Scientist: The target is Protein polybromo-1, with this sequence: MHHHHHHSSGVDLGTENLYFQSMSGISPKKSKYMTPMQQKLNEVYEAVKNYTDKRGRRLSAIFLRLPSRSELPDYYLTIKKPMDMEKIRSHMMANKYQDIDSMVEDFVMMFNNACTYNEPESLIYKDALVLHKVLLETRRDLEGD

The starting design is a minibinder of 68 residues: EVPIAEMSRWELFELFYELASELASTEDPEEAREIRDELRAVLEVAGKINEEFRDWLVRLAREFLRDQ

This is the structural model for those sequences.
């Protein structure tokens, strides 16, 4: 992102910047204005995405994008409602979540799928439980509870 | 014990995930080199089964170990 502060009839970009298209009809812009709900949604998403455990592992990596049917066909025989974080992110960016709980439900479905497909003793199952806890703690902290 | 060449895709994926996790916490350069060699062996078998599957494992490892 490049910083170029123009305002009034050709404004640019809030946090900072955003140049670019000055004029013709692109608004909002590059960046973009986030409502308070959108900011909270993004904070929940980023907390799960960026969580790193004490060993330096970024646990979200396996959840970012499910393998395709050609990459791992048997997964889709077992899991009927696939969910990954790219889908959650796409819904968030398209403003399709009306509240935080709707996003939490998609994350919970994703973690439940992982716990259905994997054995309880597996590392992936355990990592899903850790991220599930991160999700719920982040939501709780944002609500002030 | 199942030899790597006889593992299913899911068994290869679980082994790969465990090895990548071990690599993330390994500080000894000799041990890290040995783990990377095992990861390469898993990737070789994965590619013989299906090249898209191997590519998925590579993308996973890049994201999982980004800062290492």
């Amino acid at each position: 992102m490049h910083h170029h502060h123009h305002h009034s009839s050709g404004v640019d970009l809030g946090t900072e910047n955003l140049y670019f298209q000055s004029m013709s009809g692109i608004s909002p812009k590059k960046s973009k204005y986030m409502t308070p709900m959108q900011q909270k949604l993004n904070e929940v998403y980023e907390a799960v995405k960026n969580y790193t455990d004490k060993r330096g592992r970024r646990l979200s990596a396996i959840f970012l994008r499910l393998p395709s049917r050609s990459e791992l066909p048997d997964y889709y025989l077992t899991i009927k409602k696939p969910m990954d974080m790219e889908k959650i992110r796409s819904h968030m960016m398209a403003n399709k979540y009306q509240d935080i709980d709707s996003m939490v439900e998609d994350f919970v479905m994703m973690f439940n799928n992982a716990c259905t497909y994997n054995e309880p003793e597996s590392l992936i199952y355990k990592d899903a439980l850790v991220l599930h806890k991160v999700l719920l703690e982040t939501r709780r902290d944002l609500e002030g509870d | 014990e199942v030899p790597i060449a006889e593992m299913s895709r899911w068994e290869l994926f679980e082994l790969f995930y465990e090895l990548a996790s071990e690599l993330a916490s390994t500080e000894d350069p000799e041990e890290a080199r040995e783990i990377r060699d095992e990861l390469r062996a898993v990737l070789e078998v994965a590619g013989k089964i299906n090249e898209e599957f191997r590519d998925w494992l590579v993308r996973l490892a890049r994201e999982f170990l980004r800062d290492q």

How does it sit on the target?

Colleague: Every structure and outcome here is predicted from models of the complex, and none is measured. The binder uses its first and third helices. On helix 1, Arg9 and Trp10 meet target loops around Leu72, Phe13 and Tyr17 lie against the target's hydrophobic Ile62 and Ile124, and Ser21 and Ser25 hydrogen bond to an arginine-rich target loop. On helix 3, Phe53, Trp56 and Arg59 gather around target Glu71, while Leu60, Glu63 and Phe64 rest on target Ala61.

Scientist: What does A24Q do on helix 1?

Colleague: The modelled interface improves. Alanine only grazes target Arg55 and Arg57, whereas glutamine lies against Arg57 and hydrogen bonds to the backbone of target Arg58. That longer polar reach probably explains the gain, although binder Arg9 loses its hydrogen bonds. This mutant becomes the parent sequence, the baseline for further substitutions.

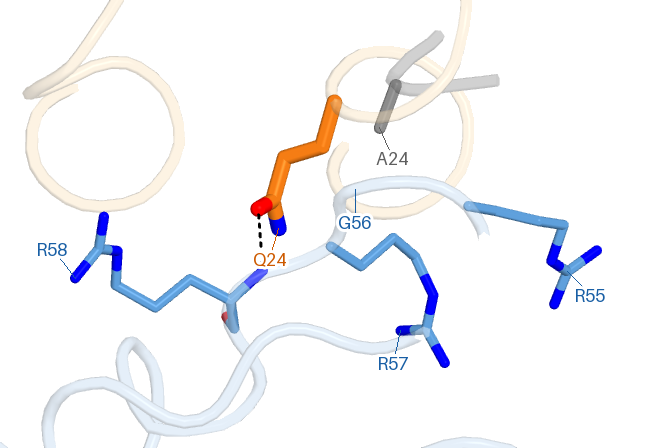
A24Q near target Arg55, Arg57 and Arg58, with the old side chain gray, the new one orange and target residues blue. These views use one predicted model apiece and draw its polar contacts as dashes; the discussion ignores those that don't recur across predictions.

Scientist: And S21A, a turn earlier?

Colleague: It scores below the parent sequence and is dropped. Alanine still touches target Arg57 but lacks the hydroxyl that hydrogen bonds to it. Binder Gln24 also loses its backbone bond, so a looser hold on this loop may be responsible.

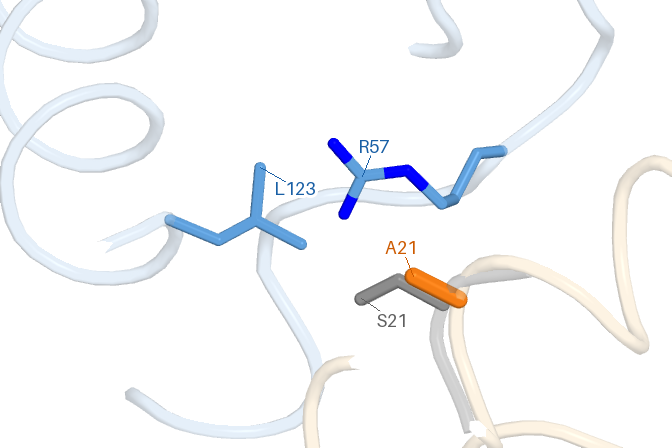
S21A with target Arg57 and Leu123.

Scientist: What about R59K on helix 3?

Colleague: The calculation strongly disfavors it, so arginine stays. Arg59 forms a salt bridge with target Glu71. Lysine loses that bridge while remaining near the positive target Arg65, which in this setting may leave repulsion without a compensating attraction.

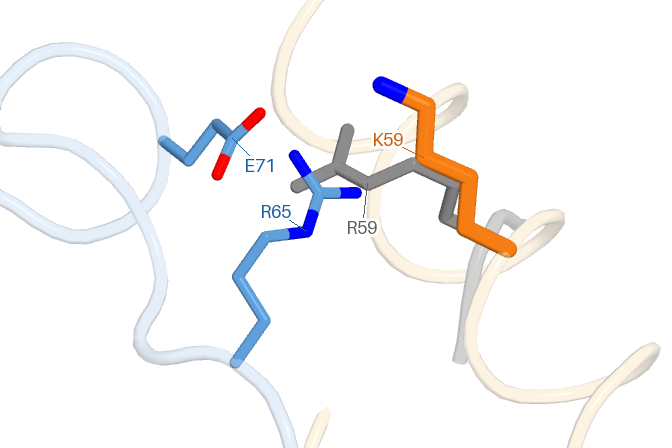
R59K with target Arg65 and Glu71.

Scientist: How does S21W fare?

Colleague: The predicted effect is strongly negative, and the parent sequence stands. Serine fits against target Arg57, but the tryptophan mutant cannot be placed reliably on the target. Crowding by the large ring is plausible, though there are no new contacts to confirm it.

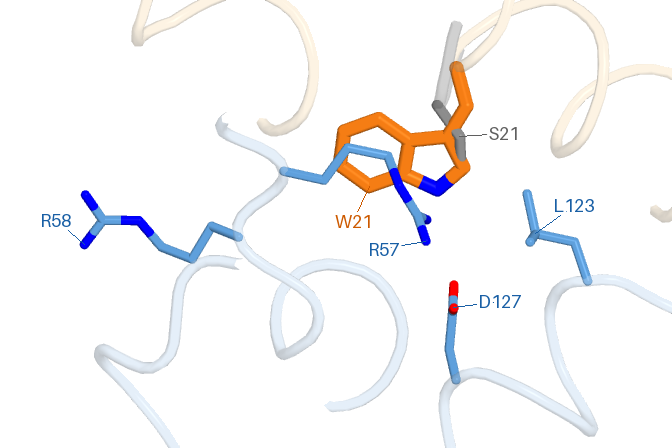
S21W with target Arg57, Arg58, Leu123 and Asp127.

Scientist: What happens with D67I, in the binder's tail?

Colleague: This mutant is expected to be a weaker binder and is set aside. Aspartate pairs with the positive target Arg58, while uncharged isoleucine finds no lasting partner. Binder Gln24 also loses its bond to that arginine's backbone, and either loss could contribute.

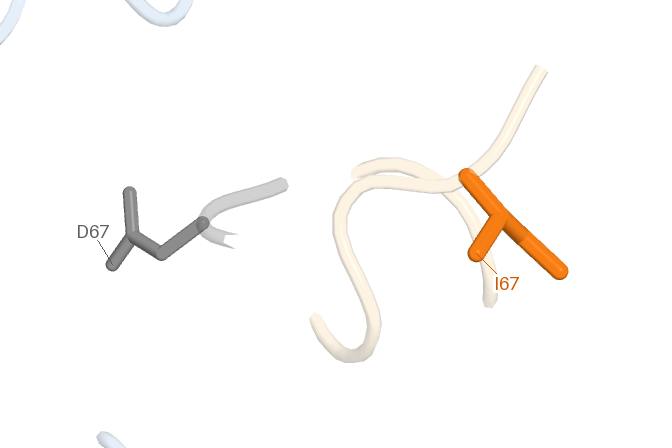
D67I, with the old binder laid onto the new pose and no target residue close enough to draw.

Scientist: And Y17M together with E18V, on helix 1?

Colleague: The pair scores far below the parent sequence, and neither is kept. Tyr17 covers target Ile62, Leu123 and Ile124 and hydrogen bonds to Asp127, while binder Glu18 hardly reaches Leu123. The mutant has no dependable placement, and this comparison cannot separate the two substitutions.

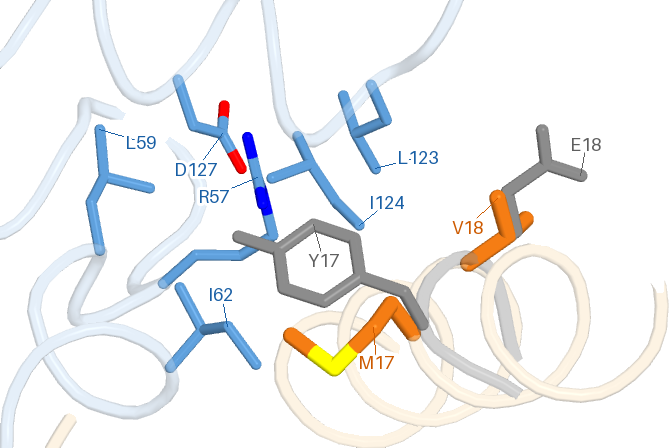
Y17M and E18V laid onto the earlier design's pose, with target Ile62, Leu123, Ile124 and Asp127.

Scientist: What does Y17A do by itself?

Colleague: The modelled interface deteriorates sharply, so tyrosine remains. Alanine removes both the ring that covers the hydrophobic patch and the hydroxyl that meets target Asp127. No trustworthy binding arrangement emerges, suggesting that Tyr17 is an anchor.

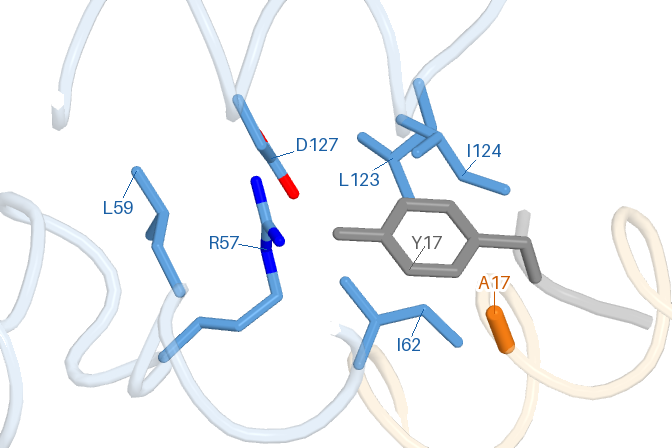
Y17A with target Ile62, Leu123, Ile124 and Asp127.

Scientist: How about W10R, near the start of helix 1?

Colleague: It is favored by the calculation and joins the parent sequence. Tryptophan simply rests against target Tyr117. Arginine keeps that contact, hydrogen bonds to the same residue's backbone and forms a salt bridge with target Asp74. A long side chain with a positive tip seems to suit this acidic neighborhood.

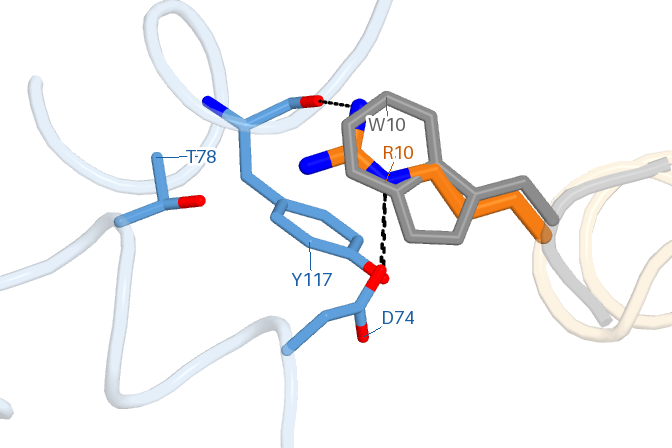
W10R with target Asp74, Thr78 and Tyr117.

Scientist: What comes of reversing a charge on helix 3 with E52R?

Colleague: The predicted effect is neutral, and glutamate stays. Arginine gives up the hydrogen bond to target Ser70 but lies against both Ser70 and Glu71. Neither that bond nor the sign of the charge appears decisive.

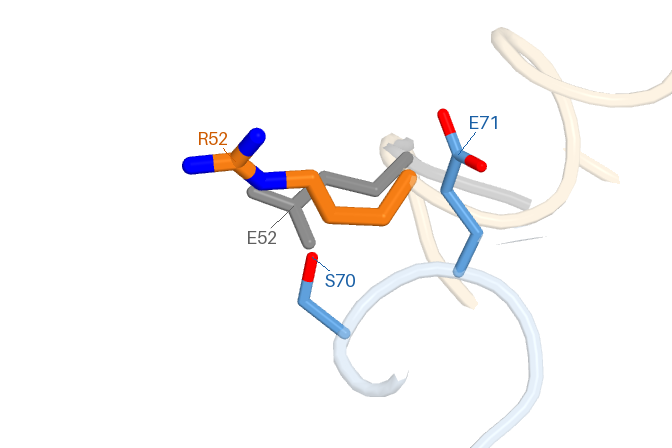
E52R with target Ser70 and Glu71.

Scientist: And Y17M alone?

Colleague: It is expected to be a much weaker binder and is not kept. Methionine still reaches target Ile62 and Ile124, but loses Leu123 and Asp127, including the hydrogen bond. A flexible hydrophobic chain apparently does only part of tyrosine's job.

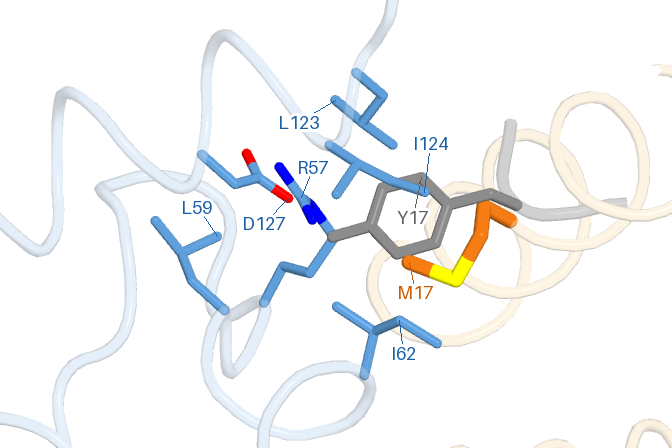
Y17M with target Ile62, Leu123, Ile124 and Asp127.

Scientist: What about F13L with W56Y, one on each contacting helix?

Colleague: Together they score above the parent sequence, and both are carried forward. Leu13 keeps phenylalanine's contacts with target Ile62 and Ile124, and Tyr56 stays on target Pro67 and Glu71 while losing Leu72. Binder Arg10 gains a salt bridge to target Glu119 but loses its backbone bond, and binder Glu14 meets target Asn118. The smaller side chains may let helix 1 settle against that loop, but neither can be credited alone.

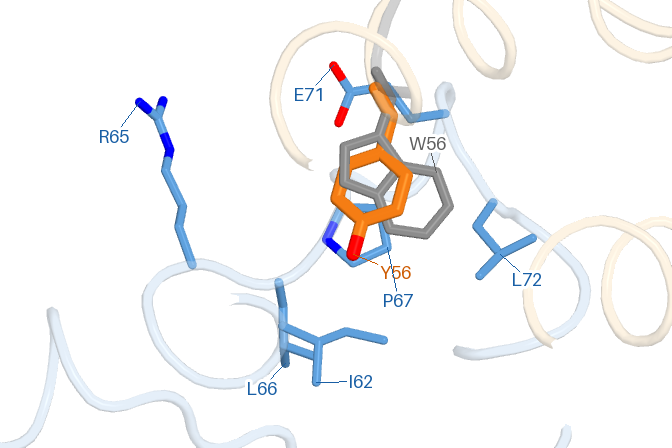
W56Y with target Pro67, Glu71 and Leu72.

Scientist: How does Y17L compare with that parent sequence?

Colleague: The predicted effect is negative, so Tyr17 stays. Leucine holds target Ile62 and Ile124 but misses Leu123 and Asp127. The binder shifts, and its Glu14 loses contact with target Asn118 and Glu119. Again, hydrophobicity alone seems insufficient here.

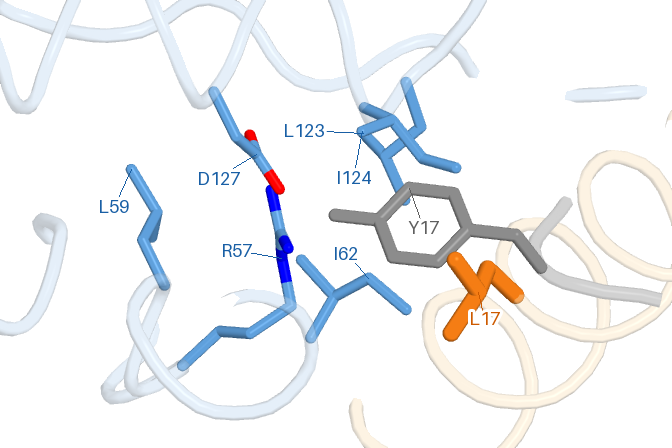
Y17L with target Ile62, Leu123, Ile124 and Asp127.

Scientist: And E18V combined with D67E?

Colleague: They score level with the parent sequence and are not adopted. Val18 makes fuller contact with target Leu123, while Glu67 loses aspartate's salt bridge to target Arg58 despite having the same charge. A gain and a loss may cancel, or both may be small.

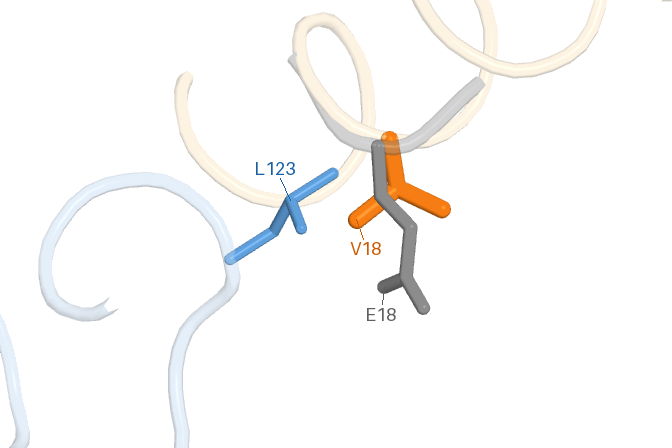
E18V with target Leu123.

Scientist: What do E22Y and E52M do together?

Colleague: The modelled interface neither improves nor deteriorates, so the parent sequence stands. Glu22 only brushes target Arg55, and tyrosine finds no stable contact there. Met52 lies against target Ser70 and Glu71 without glutamate's hydrogen bond, which again looks dispensable.

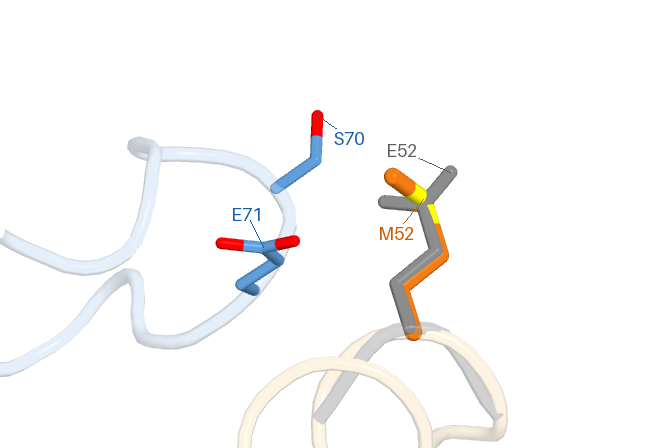
E52M with target Ser70 and Glu71.

Scientist: What about R59K alongside L60F?

Colleague: The calculation has no clear preference, and neither is kept. Lys59 again loses the bridge to target Glu71, while Phe60 touches target Ala61 and Ile62 just as leucine does. The contacts do not explain why lysine's earlier penalty disappears. Phenylalanine might compensate, or this parent sequence might depend less on the bridge.

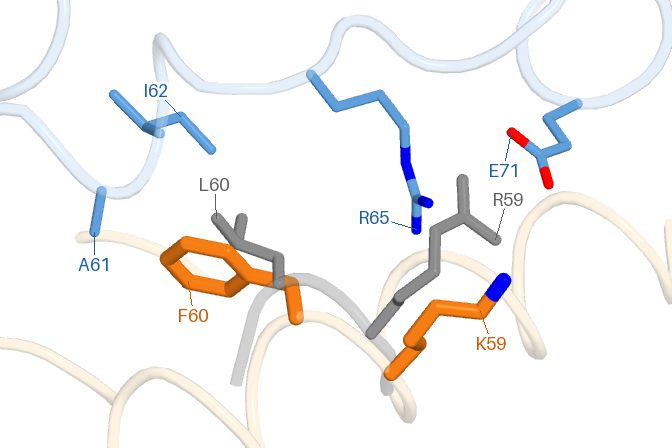
L60F and R59K with target Ala61, Ile62, Arg65 and Glu71.

Scientist: And swapping two acids for amides, E22Q and E52Q?

Colleague: Predicted binding is about the same, so both glutamates remain. Gln22 has no consistent target partner, and Gln52 preserves the hydrogen bond to target Ser70 and the contact with Glu71. These two negative charges seem to contribute little.

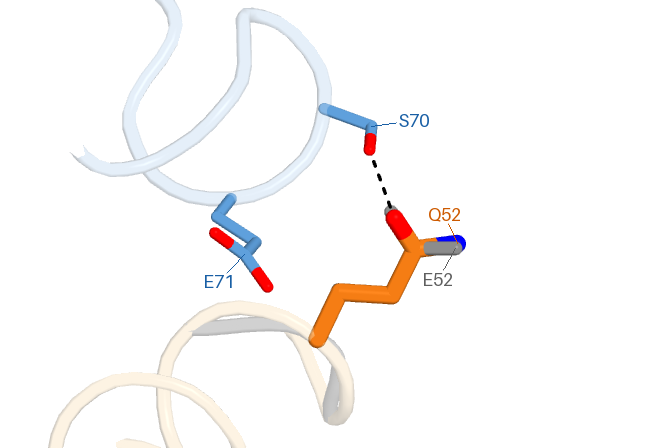
E52Q with target Ser70 and Glu71.

Scientist: How does S25R fare with E52F?

Colleague: This mutant scores on a par with the parent sequence and is left aside. Arg25 still touches target Arg55 but replaces serine's hydrogen bond with a meeting of like charges. Phe52 only skims target Ser70 and Glu71. Both changes look unhelpful, so the pair's tolerance suggests that neither hydrogen bond is essential.

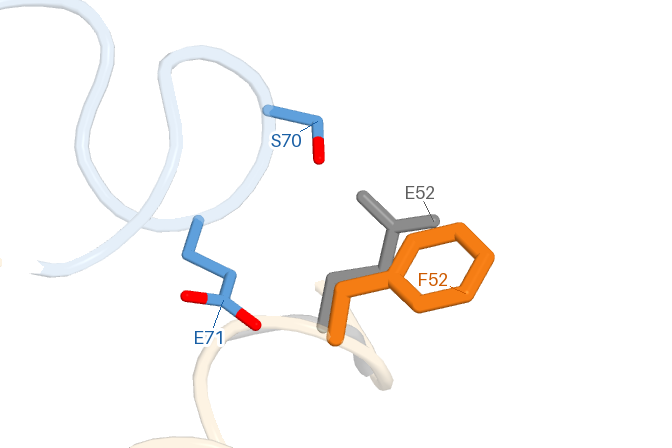
E52F with target Ser70 and Glu71.

Scientist: What about S25V with F64V?

Colleague: The predicted effect is positive, and both enter the parent sequence. Val25 trades the hydrogen bond to target Arg55 for packing against both Arg55 and Arg57, plausibly along their hydrocarbon stems. Val64 keeps phenylalanine's contact with target Ala61. Binder Arg9 gains backbone bonds to target Ser70 and Glu71, and binder Tyr17 gains one to target Leu59, although binder Asn50 and Glu52 lose contacts. Either substitution, or both, could be responsible.

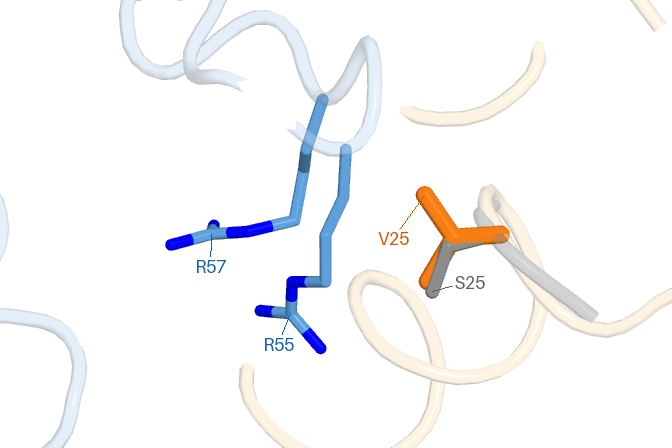
S25V with target Arg55 and Arg57.

Scientist: And R9I, on helix 1?

Colleague: Expected binding is essentially unchanged, and arginine stays. Isoleucine keeps the contact with target Leu72 but loses Pro73 and the backbone bonds to Ser70 and Glu71. Binder Asn50 and Glu52 regain contacts with that same loop, which may compensate.

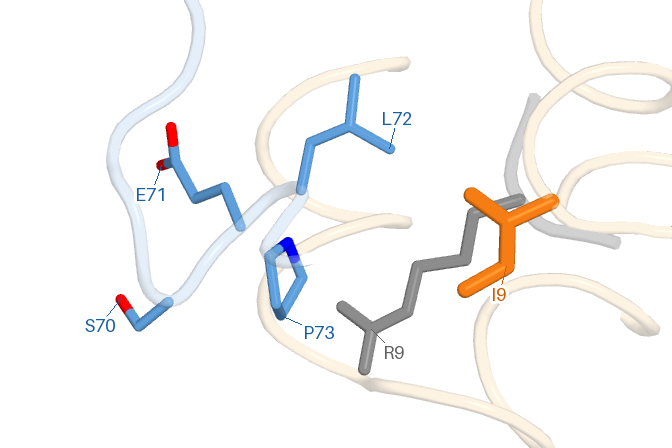
R9I with target Ser70, Glu71, Leu72 and Pro73.

Scientist: Which design comes out best overall?

Colleague: The one carrying W10R, F13L, A24Q, S25V, W56Y and F64V. It scores far above the starting design, and its interface is predicted with confidence. Its sequence is: EVPIAEMSRRELLELFYELASELQVTEDPEEAREIRDELRAVLEVAGKINEEFRDYLVRLAREVLRDQ

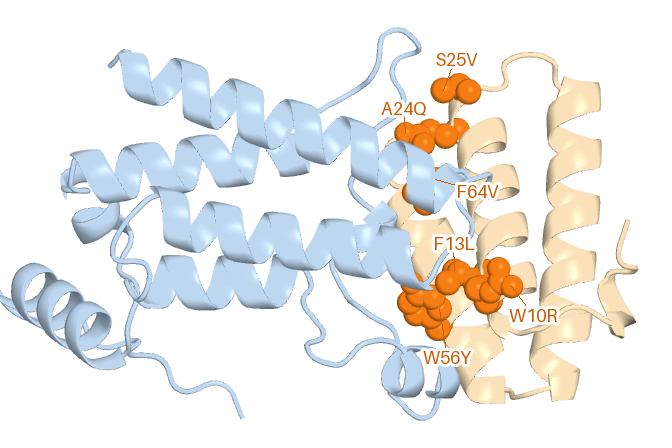
The final complex, with the target pale blue, the binder pale orange and side chains that differ from the start as orange spheres.

Scientist: So what does this target want from a binder?

Colleague: The predictions favor tyrosine at binder position 17, with its ring on target Ile62, Leu123 and Ile124 and a hydrogen bond to Asp127. Around it they favor arginine at 10 for the target's acidic residues, glutamine at 24 to reach the backbone of target Arg58, and a small polar serine at 21. Leucine at 13 with tyrosine at 56, and valines at 25 and 64, supply compact packing, though each is supported only as part of a pair.

The calculations also support keeping binder Arg59 and Asp67 opposite target Glu71 and Arg58, since replacing either alone is disfavored, even though double mutants tolerate losing those bridges. Binder positions 22 and 52 appear permissive, and position 9 accepts isoleucine. The substitutions to avoid, by these predictions, are alanine or tryptophan at 21, lysine alone at 59, isoleucine at 67 and, above all, a nonaromatic hydrophobic residue at 17.